# Substitutions in a minibinder against a cytosine methyltransferase

The target is a cytosine methyltransferase from Enterobacterales.

Target sequence: MNHTVQPQRALRKAMPQAEQKLWRYLRNRNVCGAKFRRQHPVGGYIVDFACIERSLIVELDGGQHNTPEDQAYDARRTAYLQRCGWRVIRFWNHQVFNEFEAVMAEIYRCLMLAR

Starting minibinder sequence: QSPAEREEEGLTTLAFAFIMLMLEARPKNDEEVEKTAKKIAKKLLALKDYPKSFQEKFLARVEKLTELFKRFAREAAAQ

Predicted structure:
Amino acid sequence: MNHTVQPQRALRKAMPQAEQKLWRYLRNRNVCGAKFRRQHPVGGYIVDFACIERSLIVELDGGQHNTPEDQAYDARRTAYLQRCGWRVIRFWNHQVFNEFEAVMAEIYRCLMLAR
Amino acid sequence: QSPAEREEEGLTTLAFAFIMLMLEARPKNDEEVEKTAKKIAKKLLALKDYPKSFQEKFLARVEKLTELFKRFAREAAAQ
């Protein structure tokens, strides 16, 4: 029987892989000519992807924090970013892997409507 | 690059073309979304002599994307 313990490295693989996949498409102005930056700081938070010129933040979530406290934290974070003028859209990591066209459609829509 | 990877690349490319054309068309309600989606999918599949299995896989993606664009249209109408 194979050693079936999945170390923390396997969990981190899933998170970097989703971010890595999305970044492959967002980088180098490949989406509507928009410049995205990774791990961009905004007022004490670090967001996964930011397009400053369109005021758009794209966030990925692994889905392991569903407590009321986690939800409250996420709500406060989003409210703060919105007060700073950002539009915030969020996707689960599994959406990036399993519904990638839908993820990209939402991003395209946000970028095209803000033009 | 394996044959499966090449097929997936082709399906993704065609799906992105479908998305961009739908966003450009901006159908305003469920009925327009359905009609526009069918028209665009037909035109895209006519670009090459695609195998039937590829066509079926692409149309399955169009079905899911069509439901997404109905949501987009409803959201736009509510503004």

Every structure and binding outcome described here is predicted by computation, and none has been measured.

1. The first candidate carries F72W, in helix 3 of the binder, where the phenylalanine lies against target residues A105, E106 and R109. It outperforms the starting design in silico and becomes the reference, the best design so far, on which later substitutions are made. The tryptophan meets the same residues, while target R109 loses both its salt bridge to binder E75 and its like-charge encounter with binder R71. The broader ring probably covers this stretch of helix more fully, though the rearranged charges may also matter.

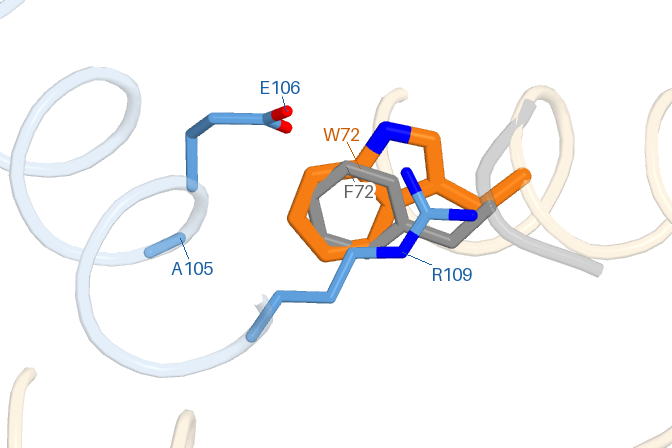
F72W beside target A105, E106 and R109, with the old side chain in gray, the new one in orange and target residues in blue. These views use one predicted model apiece and draw its polar contacts as dashes; some don't hold up in repeat predictions, and the text doesn't count them.

2. L65R replaces a helix 3 leucine that rests on target E101. Computed binding goes down sharply, and the leucine stays. The candidate cannot be placed on the target with confidence, so there are no new contacts to read. An arginine next to a glutamate looks attractive on paper, but the site may need a compact, nonpolar side chain.

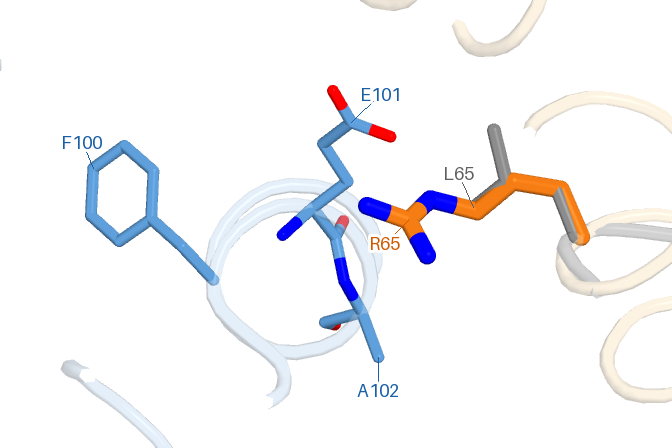
L65R, superimposed on the reference pose, with target F100, E101 and A102.

3. One turn along helix 3, L68Y changes the leucine that contacts target A102. This candidate is predicted to bind far more weakly and is set aside. The tyrosine leaves A102, lies against target A105 and hydrogen bonds to target E106. Alanines let a neighboring helix come very close, and the long ring probably cannot fit where the leucine does.

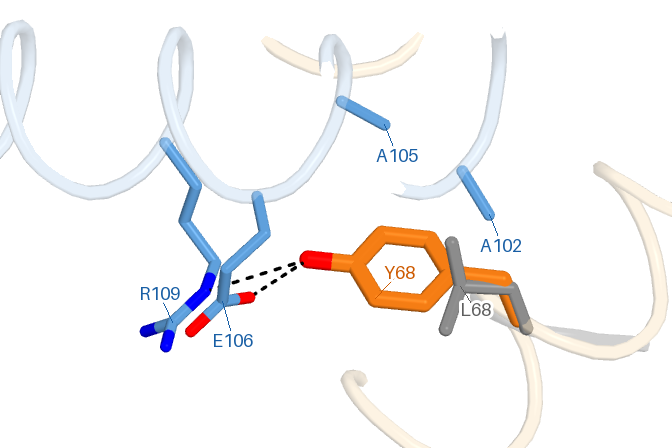
L68Y with target residues A102, A105, E106 and R109.

4. E9D shortens an acidic side chain in helix 1 that only grazes target R24. Computed binding is essentially unchanged, and the reference keeps E9. The aspartate makes an equally marginal contact with target Y25. With the charge conserved and so little surface involved, there is presumably little to gain or lose.

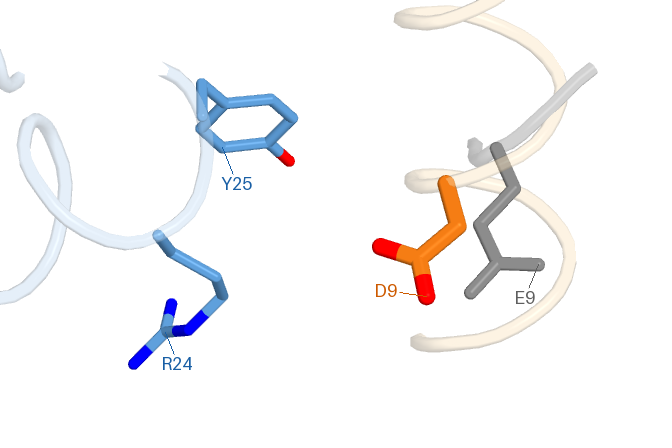
E9D near R24 and Y25 of the target.

5. In helix 1, I19W puts a tryptophan in place of the isoleucine seated against target A105 and Y108. The candidate underperforms in silico by a wide margin and is dropped. No reliable bound arrangement emerges for it. My inference is steric: the space over A105 and beside Y108 suits an isoleucine, and an indole would hold the helices apart.

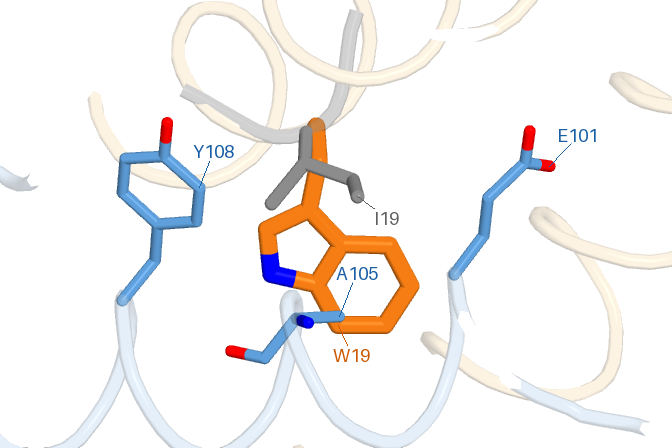
I19W, overlaid on the reference pose, with target E101, A105 and Y108.

6. M20N alters the next residue of helix 1, a methionine touching target Y108 and M112. Computed binding goes down, so the substitution is not kept. The asparagine retains Y108 but loses M112, and binder E24 picks up a salt bridge to target R115. The shorter side chain probably covers too little of this patch, and the new ion pair does not appear to compensate.

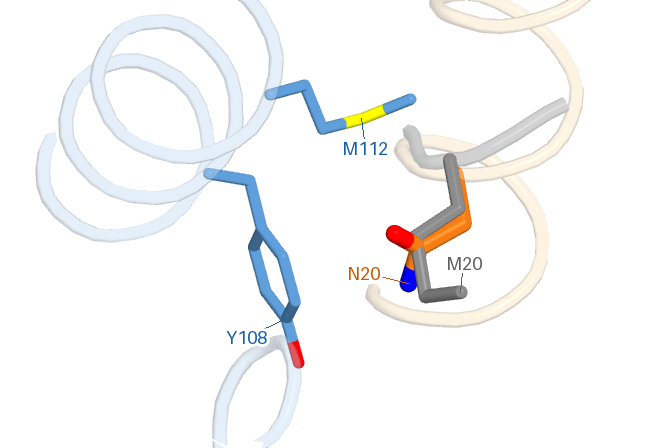
M20N alongside target Y108 and M112.

7. Nearer the start of helix 1, T12I replaces a threonine that leans on target Y25. The candidate is predicted to bind more tightly and becomes the reference, now carrying T12I and F72W. The isoleucine keeps Y25 and also reaches target F100. It preserves the branched shape of threonine while trading the hydroxyl for more hydrocarbon, which likely suits these aromatic rings.

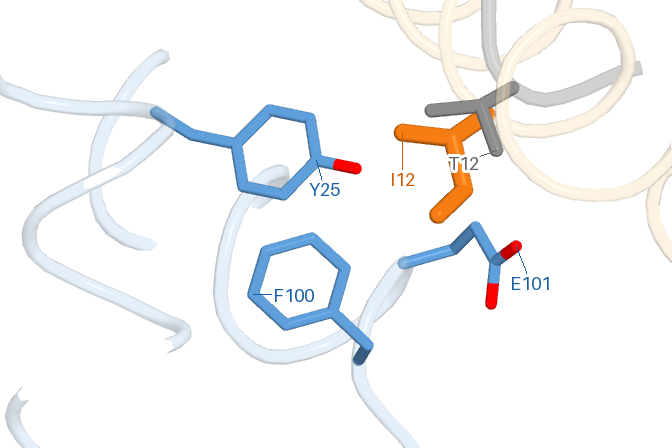
T12I with Y25, F100 and E101 of the target.

8. M20W enlarges the helix 1 methionine, which in the current reference touches only target Y108. Predicted binding stays about level, and the methionine is retained. The tryptophan spreads across target C32, Y108 and M112. There is evidently room for a large ring in the model, but the contacts do not explain why the extra coverage brings no gain.

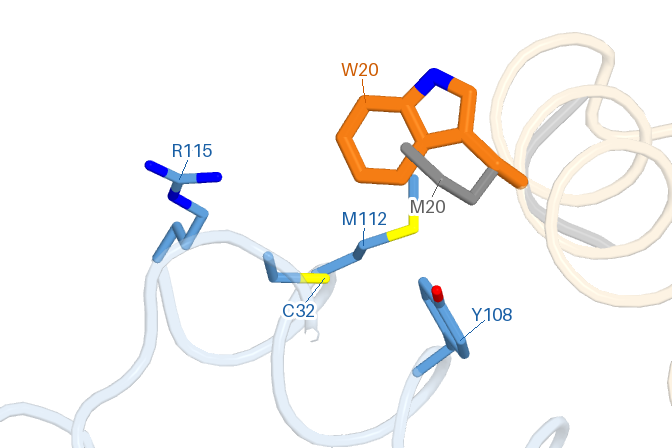
M20W among target residues C32, Y108, M112 and R115.

9. W72F restores the original phenylalanine in helix 3, where the tryptophan covers target A105, E106 and R109. This candidate underperforms the reference in silico, so W72 remains. The smaller ring has the same partners, but binder R71 again sits close to target R109. The result mirrors the first candidate and suggests that tryptophan helps through its larger surface, by keeping the arginines apart, or both.

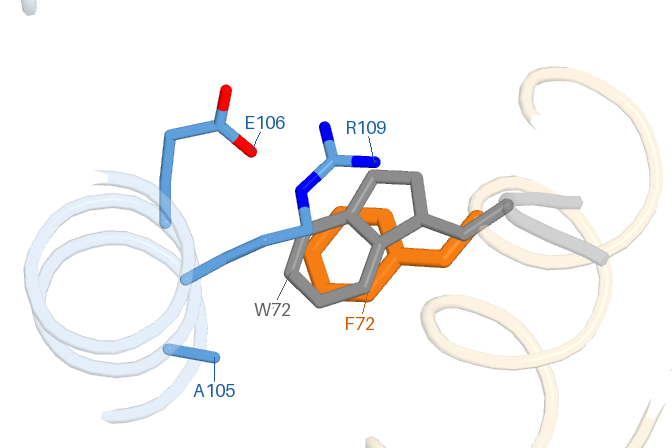
W72F against target A105, E106 and R109.

10. With I19T, the helix 1 isoleucine on target A105 and Y108 becomes smaller and more polar. Computed binding falls steeply, and the change is discarded. The threonine still touches both residues, and binder M20 gains contact with target M112. The partners alone do not account for the loss; probably the threonine underfills the space and buries a hydroxyl in nonpolar surroundings. Taken with I19W, this points to a tight requirement for size and character.

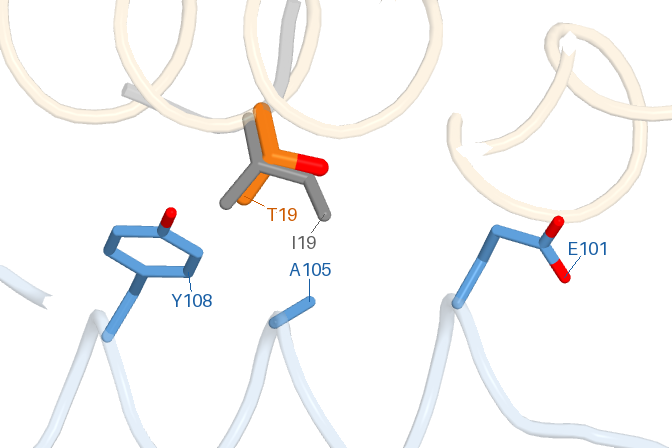
I19T shown with target E101, A105 and Y108.

11. R61K exchanges one basic residue for another in helix 3, where the arginine forms a salt bridge with target E101. The candidate performs about as well as the reference in silico and is not adopted. The lysine keeps the bridge and also lies along E101, while a salt bridge that the reference makes between binder E9 and target R24 disappears. Either cation seems to serve here.

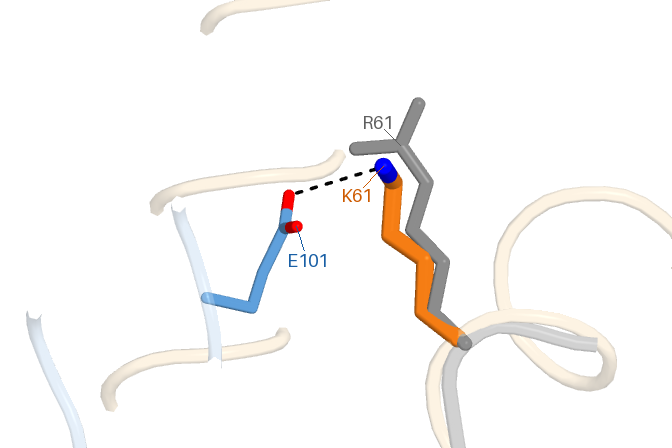
R61K next to target E101.

12. R61N removes the positive charge from that same pairing with target E101. Computed binding hardly moves, and R61 stays. The asparagine contacts E101 and hydrogen bonds to it. Meanwhile binder E8 is no longer near the like charge of E101 and pairs with target K21. Either the salt bridge from position 61 is worth little, or these adjustments offset its loss.

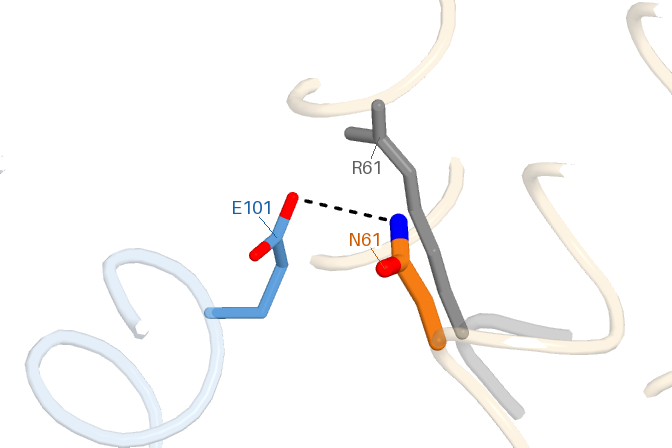
R61N and the target's E101.

13. L65K introduces a lysine at the helix 3 leucine lying on target E101. Much weaker binding is predicted, and the reference stands. The lysine touches E101 and forms a salt bridge with it, but contacts change along helix 1: binder I12 loses target F100, binder E9 loses target R24, and binder M20 gains target C32 and M112. This suggests that the binder shifts to accommodate the lysine, at a cost the ion pair cannot repay.

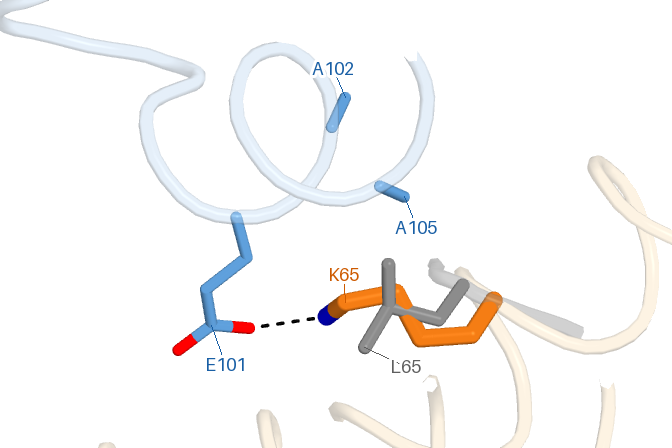
L65K with target E101, A102 and A105.

14. F16Y adds a hydroxyl to the helix 1 phenylalanine nestled among target Y25, F100, M104 and Y108. The candidate underperforms heavily in silico and goes no further. The tyrosine holds on to M104 and Y108 but loses Y25 and F100, and the bridge from binder E9 to target R24 also goes. This hydrophobic pocket probably offers neither room nor a partner for the hydroxyl, so the ring is displaced.

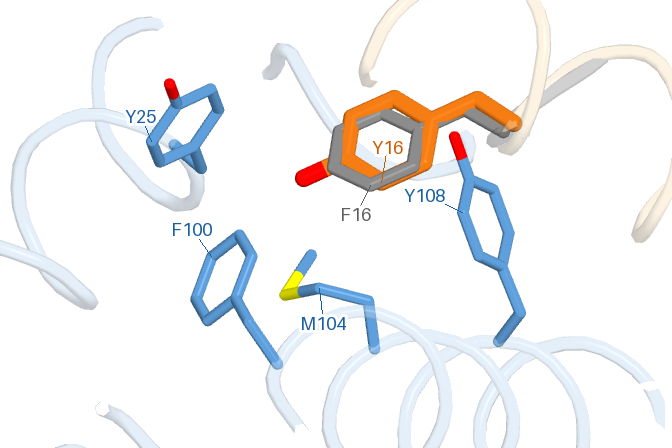
F16Y among Y25, F100, M104 and Y108 of the target.

15. I12R places an arginine where the helix 1 isoleucine contacts target Y25 and F100. Computed binding goes down, and I12 is kept. The arginine still touches both rings and adds a hydrogen bond to Y25, but it brings its charge close to target K21, and binder E9 loses its bridge to target R24. Repulsion and the cost of partly burying a charge likely outweigh the hydrogen bond.

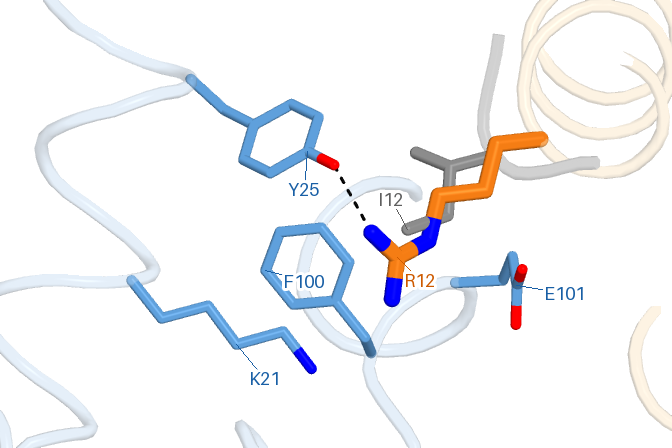
I12R near target K21, Y25, F100 and E101.

16. R61I makes the helix 3 salt-bridge partner of target E101 entirely nonpolar. There is no appreciable change in predicted binding, and the reference is retained. The isoleucine rests against E101, and binder E8 again trades its proximity to E101 for a bridge to target K21. Since basic, neutral polar and aliphatic residues all fare alike, position 61 appears permissive.

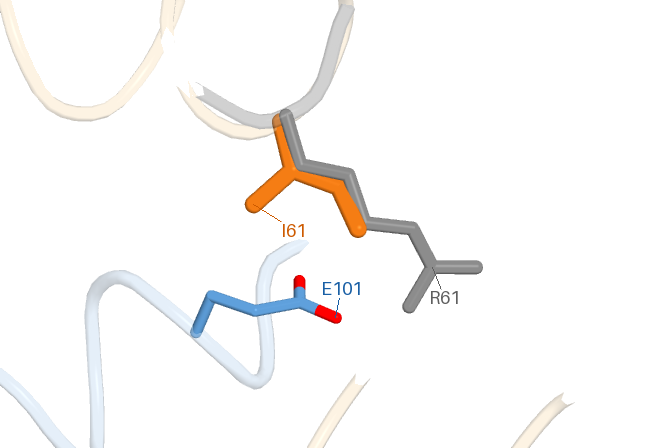
R61I beside E101 of the target.

17. L65F swaps the helix 3 leucine on target E101 for an aromatic hydrophobe. The candidate is predicted to bind much more weakly, so L65 stays. The phenylalanine still contacts E101, but binder L68 comes away from target A102, while binder M20 gains target C32 and M112. The ring may wedge helix 3 off the surface. Together with the arginine and lysine results, this suggests that the site needs the size and shape of leucine, and that hydrophobicity alone is insufficient.

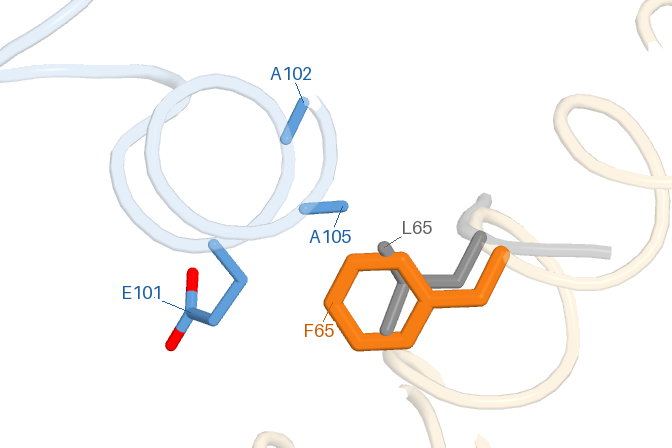
L65F alongside target E101, A102 and A105.

18. M20E puts an acid in place of the helix 1 methionine that touches target Y108. Computed binding goes up, and this candidate becomes the reference. The glutamate lies against both Y108 and target M112, a reach that asparagine lacks. Tryptophan also reaches M112 without benefit, so that contact cannot be the whole explanation. The negative charge may suit a region bearing target R109 and R115, although no salt bridge from E20 is modelled.

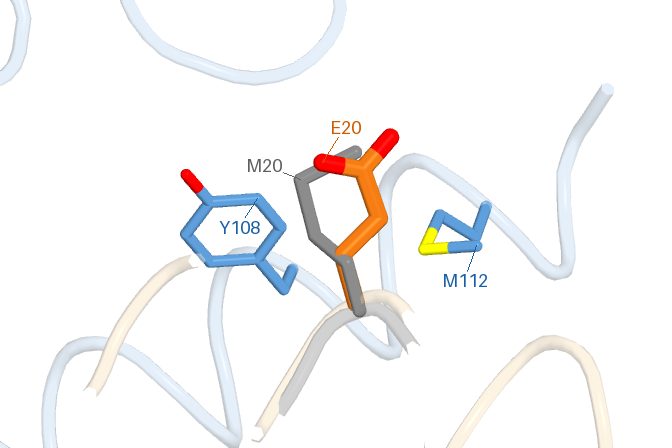
M20E with Y108 and M112 of the target.

19. W72K replaces the helix 3 tryptophan over target A105, E106 and R109 with a flexible cation. In silico the candidate greatly underperforms the reference, and it is not carried forward. The lysine forms a salt bridge with E106 but gives up all of the ring's packing. Binder E8 also ceases to sit near target E101. Neither electrostatic change seems able to replace a broad, flat surface on the target helix.

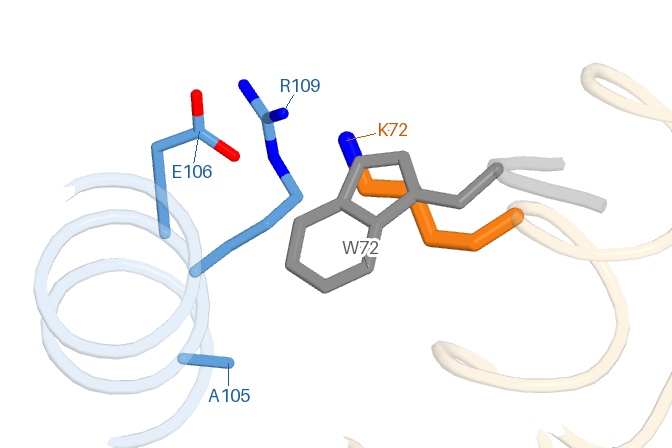
W72K beside target residues A105, E106 and R109.

The best design overall is candidate 18, which combines T12I, M20E and F72W. It is predicted to bind far more tightly than the starting design, and its interface is modelled with confidence.

Final minibinder sequence: QSPAEREEEGLITLAFAFIELMLEARPKNDEEVEKTAKKIAKKLLALKDYPKSFQEKFLARVEKLTELFKRWAREAAAQ

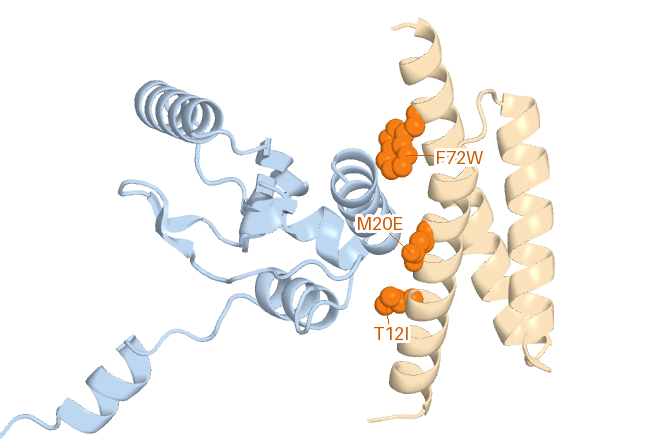
The final complex, with the target in pale blue, the binder in pale orange and the side chains that differ from the start as orange spheres.

For this target, the predictions favor closely fitted, mostly nonpolar side chains along the target helix from F100 to M112 and on neighboring Y25. In binder helix 1, that means isoleucine at 12 against target Y25 and F100, phenylalanine at 16 in the pocket those rings share with M104 and Y108, and isoleucine at 19 over target A105 and Y108. Glutamate is the preferred residue among those tried at binder position 20. Binder L23 and E24 extend the contact around target M112, though neither is varied.

In binder helix 3, the predictions favor leucines at 65 and 68, against target E101 and A102 respectively, and tryptophan at 72 across target A105, E106 and R109. Binder position 61 accepts quite different side chains, and position 9 tolerates either acid.

The binder changes to avoid, by these predictions, are extra bulk at 19, 65 or 68, a hydroxyl at 16 or 19, a short amide at 20, and a positive charge at 12, 65 or 72. The target's E101 and E106 invite salt bridges, but wherever one is gained at the expense of a well-fitted hydrophobic residue, computed binding goes down sharply.